# Side-chain changes in a minibinder against a Strophariaceae DUF6699 domain

The surface that the binder covers on this DUF6699 domain-containing protein from Strophariaceae consists mostly of loops, with short stretches of helix and strand at its margins. The binder is a 65-residue miniprotein that meets it with two helices. All structures and outcomes described here are computed, and none comes from an experiment.

Target sequence: MPPDIAQAHLVLSWPLVEYALRKRDSYPLITFDAGFDPRDRKYPVKAKRGYHSTALTREEMDIPVVYSTIIPEMVIVNQKLHLWPIHLKNPNAWHTLRIIDVFRAIYDTYAQPLTPQELSHFGEDYIRRCQPAFAQRCQDSPQFTHIEERRGLLRIDLLRGRRIFKGLVPIPGRPLQWELLFDDGH

Starting binder sequence: SDEEKRREITSLAAEIDWLVIDKISKSGSGSILKYFKIIQYLLENLSLDETIKELEKIIEKLESL

A model of the two together, with the target as the first chain:
């Protein structure tokens, strides 16, 4: 752990914090379906505001990922998708990573097709169990259903539909690494 | 322990952000950035115990709106 970061009061900004840590609500206030590009107007990252949910504003998307320091990088890992760590690097010392960069990186990392070697590695039975999630994701992309189907299974399909962002939690002993959690309510 | 205090600070900061969304952000974009900068200042300049106390004061103020 770099000394400066180990001693910084590194606190993630609110859209990235696991919602179970909140004292006020028992339900998620951020909705991000990692099966879809958050840059797409159909599937923006949304916040619940009273009885309505609306897309994050530009100001909210531009909030830095942490409060106390500019960090040189983030590594985000998911237990089930551990083969593909998400790496975000600050392009220079005068910029900070923004929360929108995290949501985009999650999508971009997991929106890659599985290779034939990876398909063989997971095996026929497991890949068959991923097919319903694959089909539903393709159907939910109405403009591109047939195009999306031609891409084949993506890394995100290995979650079998459990792809709603729940938040990031720190990994003990790994100060620039966070565990990505998805809601298993699918 | 310091780790426990950092977790408490994380929870308090998240609550402030939600209160700002609920109470203030409907009216203007500058309020979110203002509180981000305030929290950043506290974390950079105060002890963990002092930061917790200041965050609790901010929450009480926001809840009164």
């Amino acid at each position: 752990m770099p000394p400066d970061i180990a001693q910084a009061h590194l606190v993630l900004s609110w859209p990235l914090v696991e919602y179970a840590l909140r004292k006020r609500d028992s339900y998620p206030l951020i909705t991000f379906d990692a099966g879809f590009d958050p840059r797409d107007r159909k599937y923006p990252v949304k916040a619940k505001r009273g009885y309505h949910s609306t897309a994050l504003t530009r100001e909210e998307m531009d909030i830095p990922v942490v409060y106390s320091t500019i960090i040189p990088e983030m590594v985000i890992v998911n237990q089930k998708l551990h083969l593909w760590p998400i790496h975000l690097k600050n392009p220079n010392a005068w910029h900070t990573l923004r929360i929108i960069d995290v949501f985009r990186a999650i999508y971009d990392t997991y929106a890659q097709p599985l290779t034939p070697q990876e398909l063989s590695h997971f095996g026929e039975d497991y890949i068959r169990r991923c097919q319903p999630a694959f089909a539903q994701r393709c159907q939910d992309s109405p403009q591109f259903t047939h195009i999306e189907e031609r891409r084949g299974l993506l890394r995100i399909d290995l979650l079998r539909g459990r792809r709603i962002f729940k938040g990031l939690v720190p990994i003990p002993g790994r100060p620039l690494q966070w565990e990505l959690l998805f809601d298993d309510g699918h | 322990s310091d780790e426990e205090k950092r977790r408490e600070i994380t929870s308090l900061a998240a609550e402030i952000d939600w209160l700002v969304i609920d109470k203030i952000s409907k009216s203007g974009s500058g309020s979110i950035l203002k509180y981000f900068k305030i929290i950043q200042y506290l974390l950079e300049n105060l002890s963990l115990d002092e930061t917790i106390k200041e965050l609790e004061k901010i929450i009480e103020k926001l809840e009164s709106l």

Each variant is made from the running best and compared with it, beginning with the starting binder.

Variant 1. R6Y replaces an arginine in the binder's first helix that only grazes target Ala6, Ala8 and His9. Predicted affinity is essentially unchanged, and the starting binder remains the running best. The tyrosine lies against target Ala8, His9 and Val11, but this closer contact brings no evident gain here.

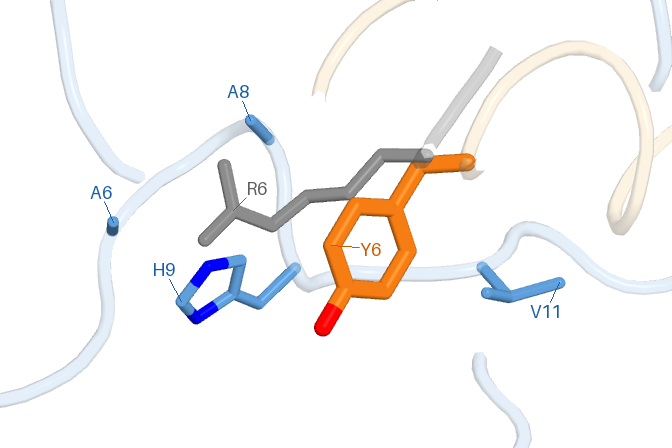
R6Y beside target Ala6, Ala8, His9 and Val11, with the old side chain gray, the new one orange and target residues blue. Each close-up shows one of several predicted models, with close polar atoms joined by dashes; the text goes by what most predictions agree on, which may be fewer bonds.

Variant 2. L43I alters a leucine in the second helix that rests on target Val11, Tyr67 and Ser68. Predicted affinity falls, and the change is dropped. The variant cannot be placed reliably on the target. Isoleucine is as hydrophobic as leucine but branches closer to the backbone, so shape probably matters at this site.

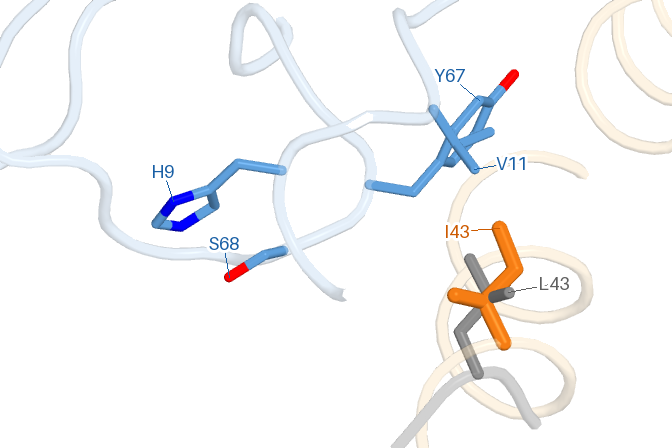
L43I with target His9, Val11, Tyr67 and Ser68.

Variant 3. Q40Y replaces a second-helix glutamine that lies against target Tyr67 and hydrogen-bonds to its backbone. The result is a fall in predicted affinity, so the glutamine stays. No dependable binding arrangement emerges. A rigid aromatic ring may be unable to reproduce the backbone bond of the slimmer, more flexible glutamine.

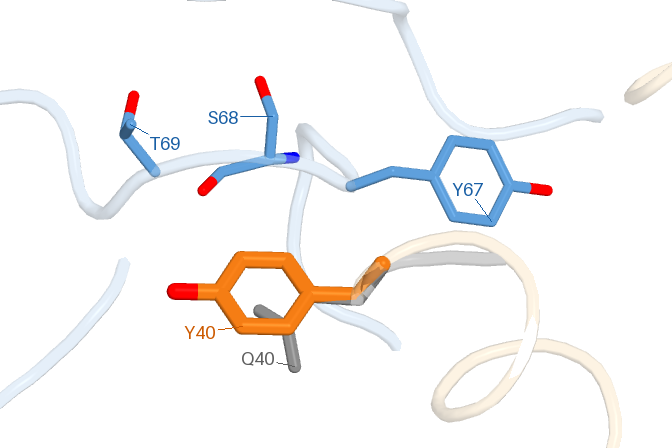
Q40Y overlaid on the earlier pose, with target Tyr67, Ser68 and Thr69.

Variant 4. R6K, F36R and Q40E are made together. Binder Arg6 grazes the target, Gln40 bonds to the Tyr67 backbone, and Phe36, in the second helix, covers target Ile63, Pro64, Val66 and Tyr67. Predicted affinity rises, and this variant becomes the running best. Arg36 still lies against Tyr67 and adds hydrogen bonds to target Ser13 and the backbone of Pro64 and Val66. Glu40 rests on target Ser68 and bonds to Thr69, while Lys6 has no lasting contact. The new polar bonds plausibly explain the gain, although no single change can be credited.

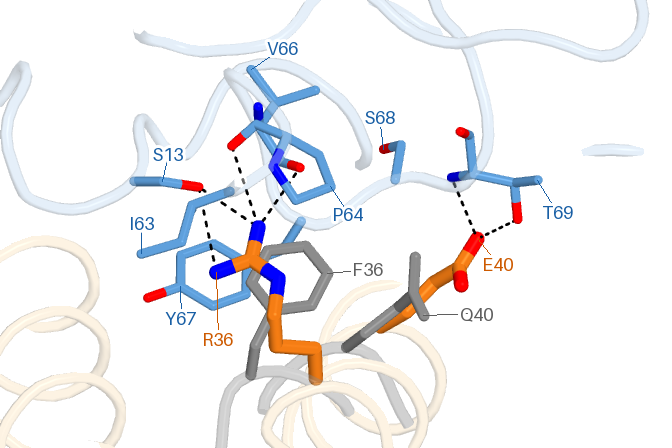
F36R and Q40E with target Ser13, Ile63, Pro64 and Val66 through Thr69.

Variant 5. A14K, R36S and L43Y alter a first-helix alanine touching target Tyr27, the arginine bonded to target Ser13, Pro64 and Val66, and the leucine on target Val11. Predicted affinity falls, and all three are discarded. The binder adopts a different pose, with Ser36 bonded to target Lys48, Tyr43 bonded to Tyr51, and Lys14 just brushing Asp25. These contacts apparently do not compensate for those given up.

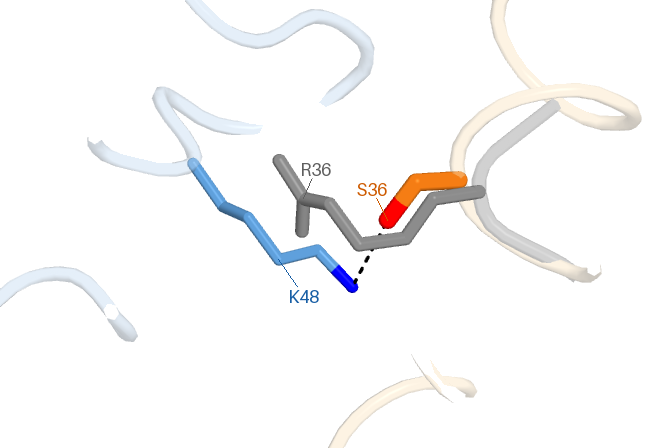
R36S with target Lys48, the old binder overlaid on the new pose.

Variant 6. R7K, A14N and D17E all lie in the first helix. Binder Arg7 contacts target Leu21, Ala14 contacts Tyr27, and Asp17 both touches and hydrogen-bonds to Tyr67. Predicted affinity falls sharply, leaving the running best as it was. No reliable pose is found. The longer side chains at 14 and 17 may crowd the interface, but their effects cannot be separated from that of R7K.

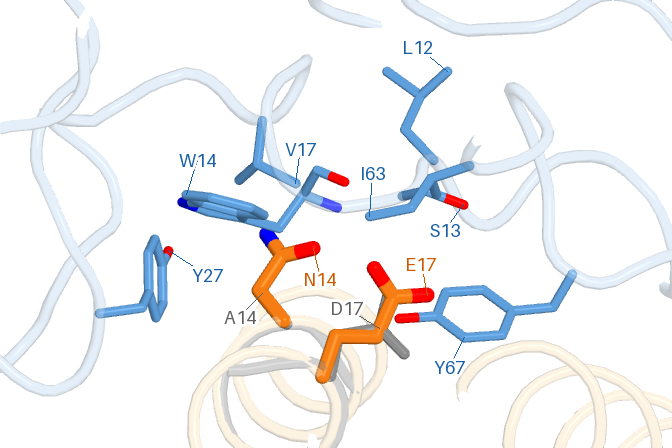
D17E and A14N overlaid on the earlier pose, with target residues including Trp14, Val17, Tyr27 and Tyr67.

Variant 7. W18Y, R36W and E44N are combined. Binder Trp18, in the first helix, lies on target Tyr27, Pro28 and Arg49; Arg36 bonds to Ser13 and the loop backbone; Glu44 has no persistent partner. With this set predicted affinity falls, and it is not kept. In a shifted pose, Tyr18 meets target Tyr27 and Leu29, and Asn44 skims Tyr67. Trp36 retains the Ser13 bond and covers Ile63, Pro64 and Tyr67, but lacks the backbone bonds. Binder Ala13 and Asp17 also lose their bonds to Tyr67, so the cost may be spread across several positions.

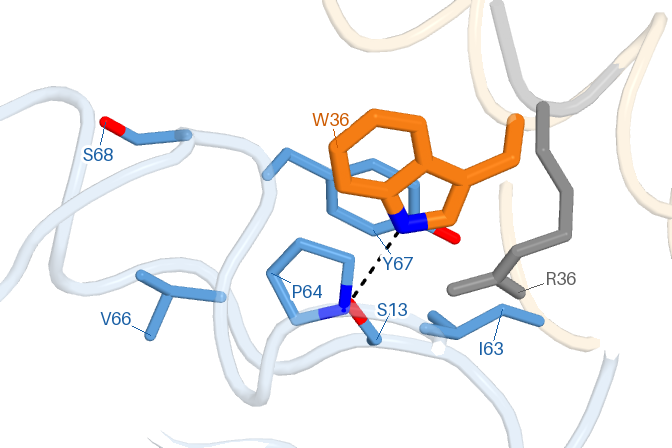
R36W with target Ser13, Ile63, Pro64 and Val66 through Ser68, the old binder overlaid on the new pose.

Variant 8. K6Y replaces the first-helix lysine, which has no stable contact with the target. Predicted affinity rises, making this the running best. Tyr6 lies on target Ala8, His9 and Val11, and the pose shifts. Binder Glu15 gains a salt bridge to target Arg22 and Ile32 reaches Trp14, while binder Glu8 loses its salt bridge to Lys23. Tyrosine makes the same contacts in variant 1 without benefit, so its value probably depends on the residue it replaces or on the rest of the interface, which now includes Arg36 and Glu40.

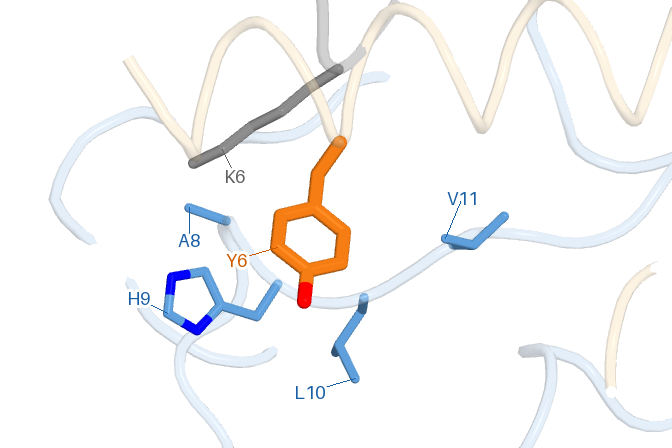
K6Y with target Ala8, His9, Leu10 and Val11.

Variant 9. Y6F, W18Y and I21P alter three first-helix residues. Binder Tyr6 covers target Ala8, His9 and Val11, Trp18 now touches Tyr19 and Leu29, and Ile21 touches Trp14 and Arg49. Predicted affinity falls, and the changes are set aside. Phe6 preserves the tyrosine's contacts, but Tyr18 only grazes target Lys48 and Gly50, and Pro21 holds no contact. Binder Ile32 also leaves Trp14. Reduced packing and proline's tendency to disrupt helices are both plausible causes.

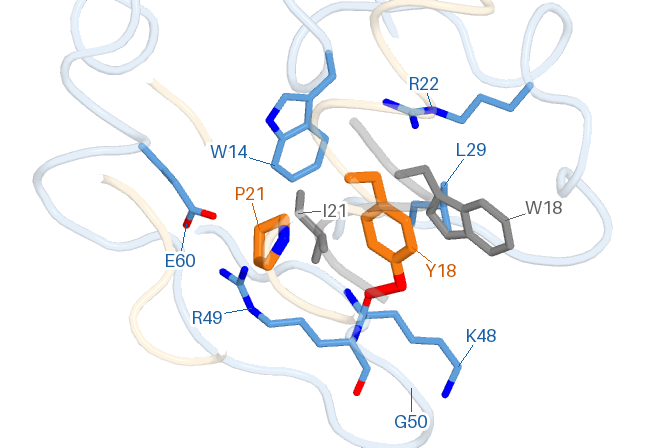
W18Y and I21P with target residues including Trp14, Leu29, Lys48, Arg49 and Gly50.

Variant 10. D17L replaces the first-helix aspartate that sits against target Trp14 and hydrogen-bonds to Tyr67. A large rise in predicted affinity follows, and the variant becomes the running best. Leu17 packs against Trp14 without the hydrogen bond. Elsewhere, binder Trp18 reaches target Ala47, Leu33 reaches Ile63, and Glu40 bonds to the Ser68 backbone, while Arg36 loses its bond to Pro64. Burying a carboxylate beside an aromatic ring is costly, and leucine probably removes that cost while supplying a better nonpolar surface.

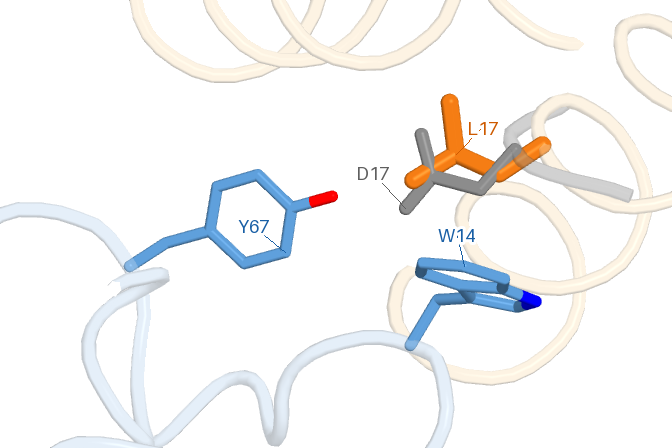
D17L with target Trp14 and Tyr67.

Variant 11. I39A shortens a second-helix isoleucine that rests on target Tyr67. Predicted affinity falls steeply, so the isoleucine is retained. The variant has no well-defined position on the target. Alanine's methyl group is probably too small to support the tyrosine ring.

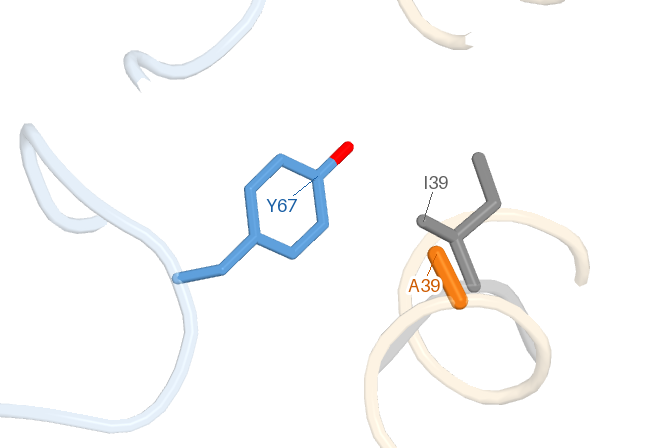
I39A overlaid on the earlier pose, with target Tyr67.

Variant 12. E40N replaces the glutamate that lies against target Ser68 and bonds to its backbone. The fall in predicted affinity is large, and Glu40 stays. No trustworthy pose is obtained. Asparagine is shorter than both glutamate and the original glutamine, and may not reach the loop, though the lost charge could also contribute.

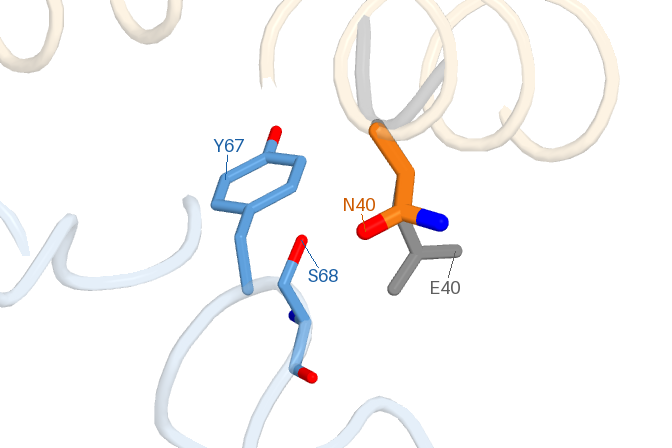
E40N overlaid on the earlier pose, with target Tyr67 and Ser68.

Variant 13. L33V alters a second-helix leucine in contact with target Glu59 and Ile63. Predicted affinity falls by a wide margin, and the change is dropped. Val33 makes no lasting contact, and the pose shifts. Binder Ile21 leaves target Arg49, Ile32 leaves Trp14, and Arg36 loses its Val66 bond. Leucine's longer reach therefore seems to help seat the whole binder.

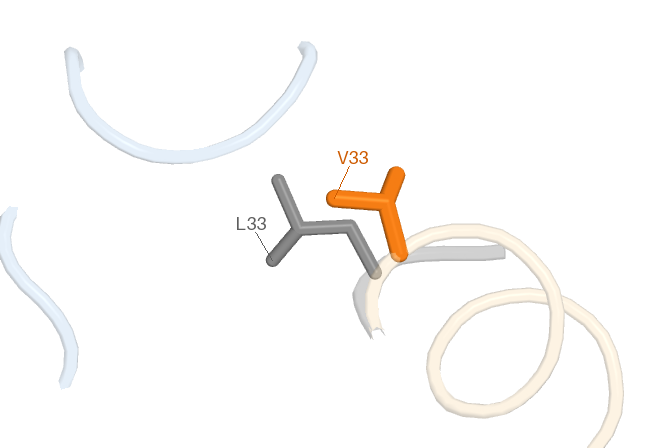
L33V, with the old binder overlaid on the new pose.

Variant 14. R36I replaces the arginine that lies on target Ile63 and Tyr67 and bonds to Ser13 and the Val66 backbone. Predicted affinity falls, so Arg36 is kept. Ile36 still touches Ile63 and Tyr67 but can form neither bond, and binder Thr10, Ala13 and Leu33 each lose a contact. This single change suggests that arginine's polar tip matters. The serine and tryptophan in variants 5 and 7 likewise lack its backbone bonding.

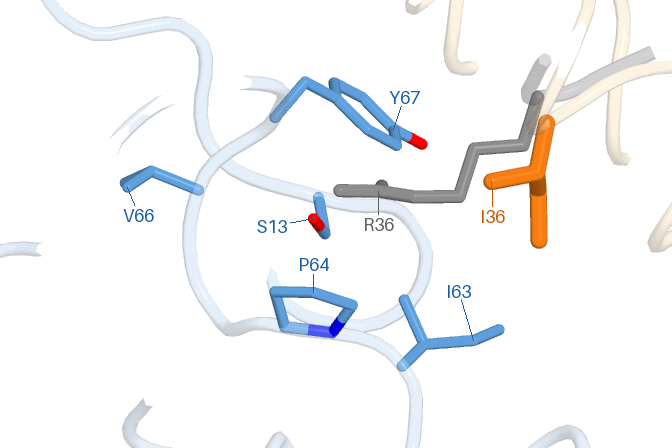
R36I with target Ser13, Ile63, Pro64, Val66 and Tyr67.

Variant 15. I39L exchanges the isoleucine on target Tyr67 for its isomer. Here predicted affinity falls sharply, and the running best stands. The binder cannot be positioned with confidence. Taken with I39A, this suggests that the site needs isoleucine's shape as well as its volume.

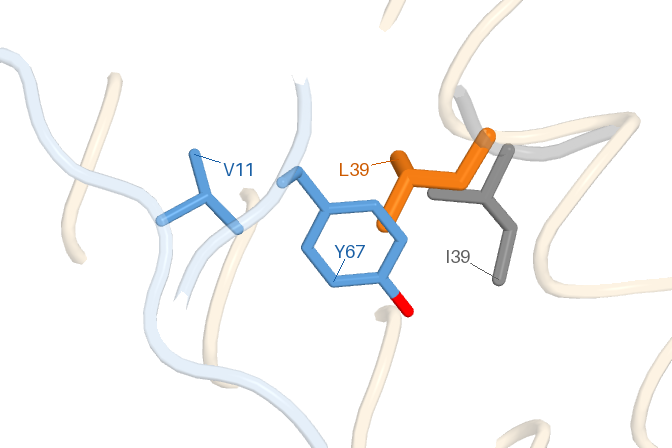
I39L overlaid on the earlier pose, with target Val11 and Tyr67.

Variant 16. A13I enlarges a first-helix alanine that sits against target Tyr67. It brings a large fall in predicted affinity and is not carried forward. No reliable complex is modelled. The helix probably passes too close to the tyrosine to admit a bulky, branched side chain.

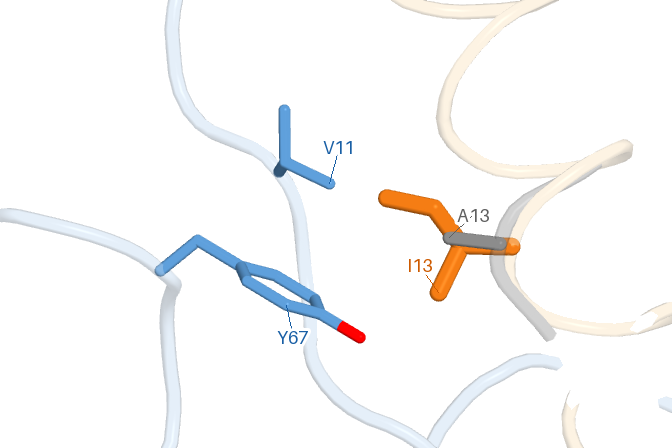
A13I overlaid on the earlier pose, with target Val11 and Tyr67.

Variant 17. T10Q, I32V and L43V are made together. Binder Thr10 contacts target Leu12 and Val17, Ile32 contacts Trp14, and Leu43 contacts Val11 and Tyr67. Predicted affinity falls heavily, and none is kept. The pose is undetermined. A longer polar residue at 10 and shorter residues at 32 and 43 could each disturb nonpolar packing, and their contributions cannot be distinguished.

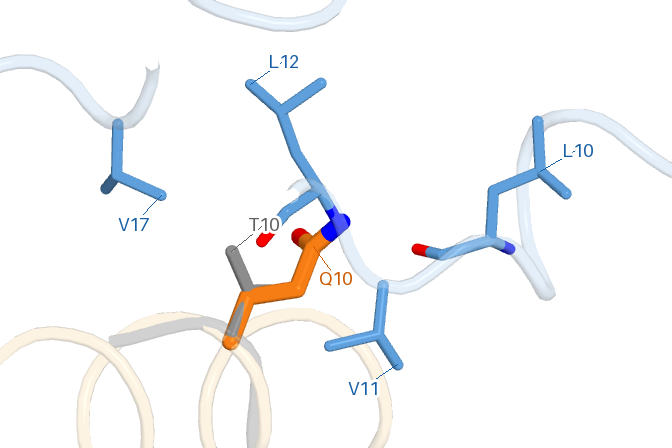
T10Q overlaid on the earlier pose, with target Leu10, Val11, Leu12 and Val17.

The best design overall is variant 10, which differs from the start by R6Y, D17L, F36R and Q40E. Its predicted affinity is far higher than that of the starting binder, and its interface is modelled with confidence.

Final binder sequence: SDEEKYREITSLAAEILWLVIDKISKSGSGSILKYRKIIEYLLENLSLDETIKELEKIIEKLESL

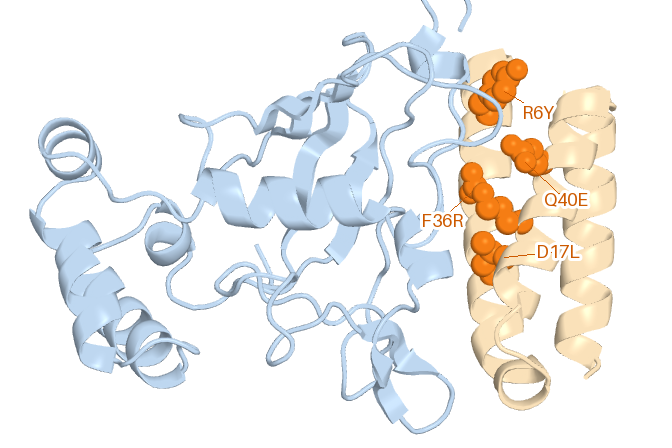
The final complex, with the target pale blue, the binder pale orange and side chains that differ from the start as orange spheres.

For this target, the predictions favor closely fitted nonpolar packing around Trp14 and Tyr67. Target Trp14 is best served by leucine in place of aspartate at binder position 17, accompanied by Trp18, Ile21 and Ile32, although these three are never varied alone. Target Tyr67 favors a small alanine at binder position 13, isoleucine at 39 and leucine at 43. Binder Leu33 supplies the reach to target Ile63, and Tyr6 can help by covering target Ala8, His9 and Val11, depending on context.

The favored polar residues are long enough to reach the loop backbone: arginine at binder position 36 for target Val66 and the Ser13 side chain, and glutamate at 40 for target Ser68. The predictions argue against bulk at 13, a carboxylate at 17, shorter side chains at 33 and 39, a purely nonpolar residue at 36, and tyrosine or asparagine at 40. Even exchanging leucine and isoleucine at 39 or 43 lowers predicted affinity.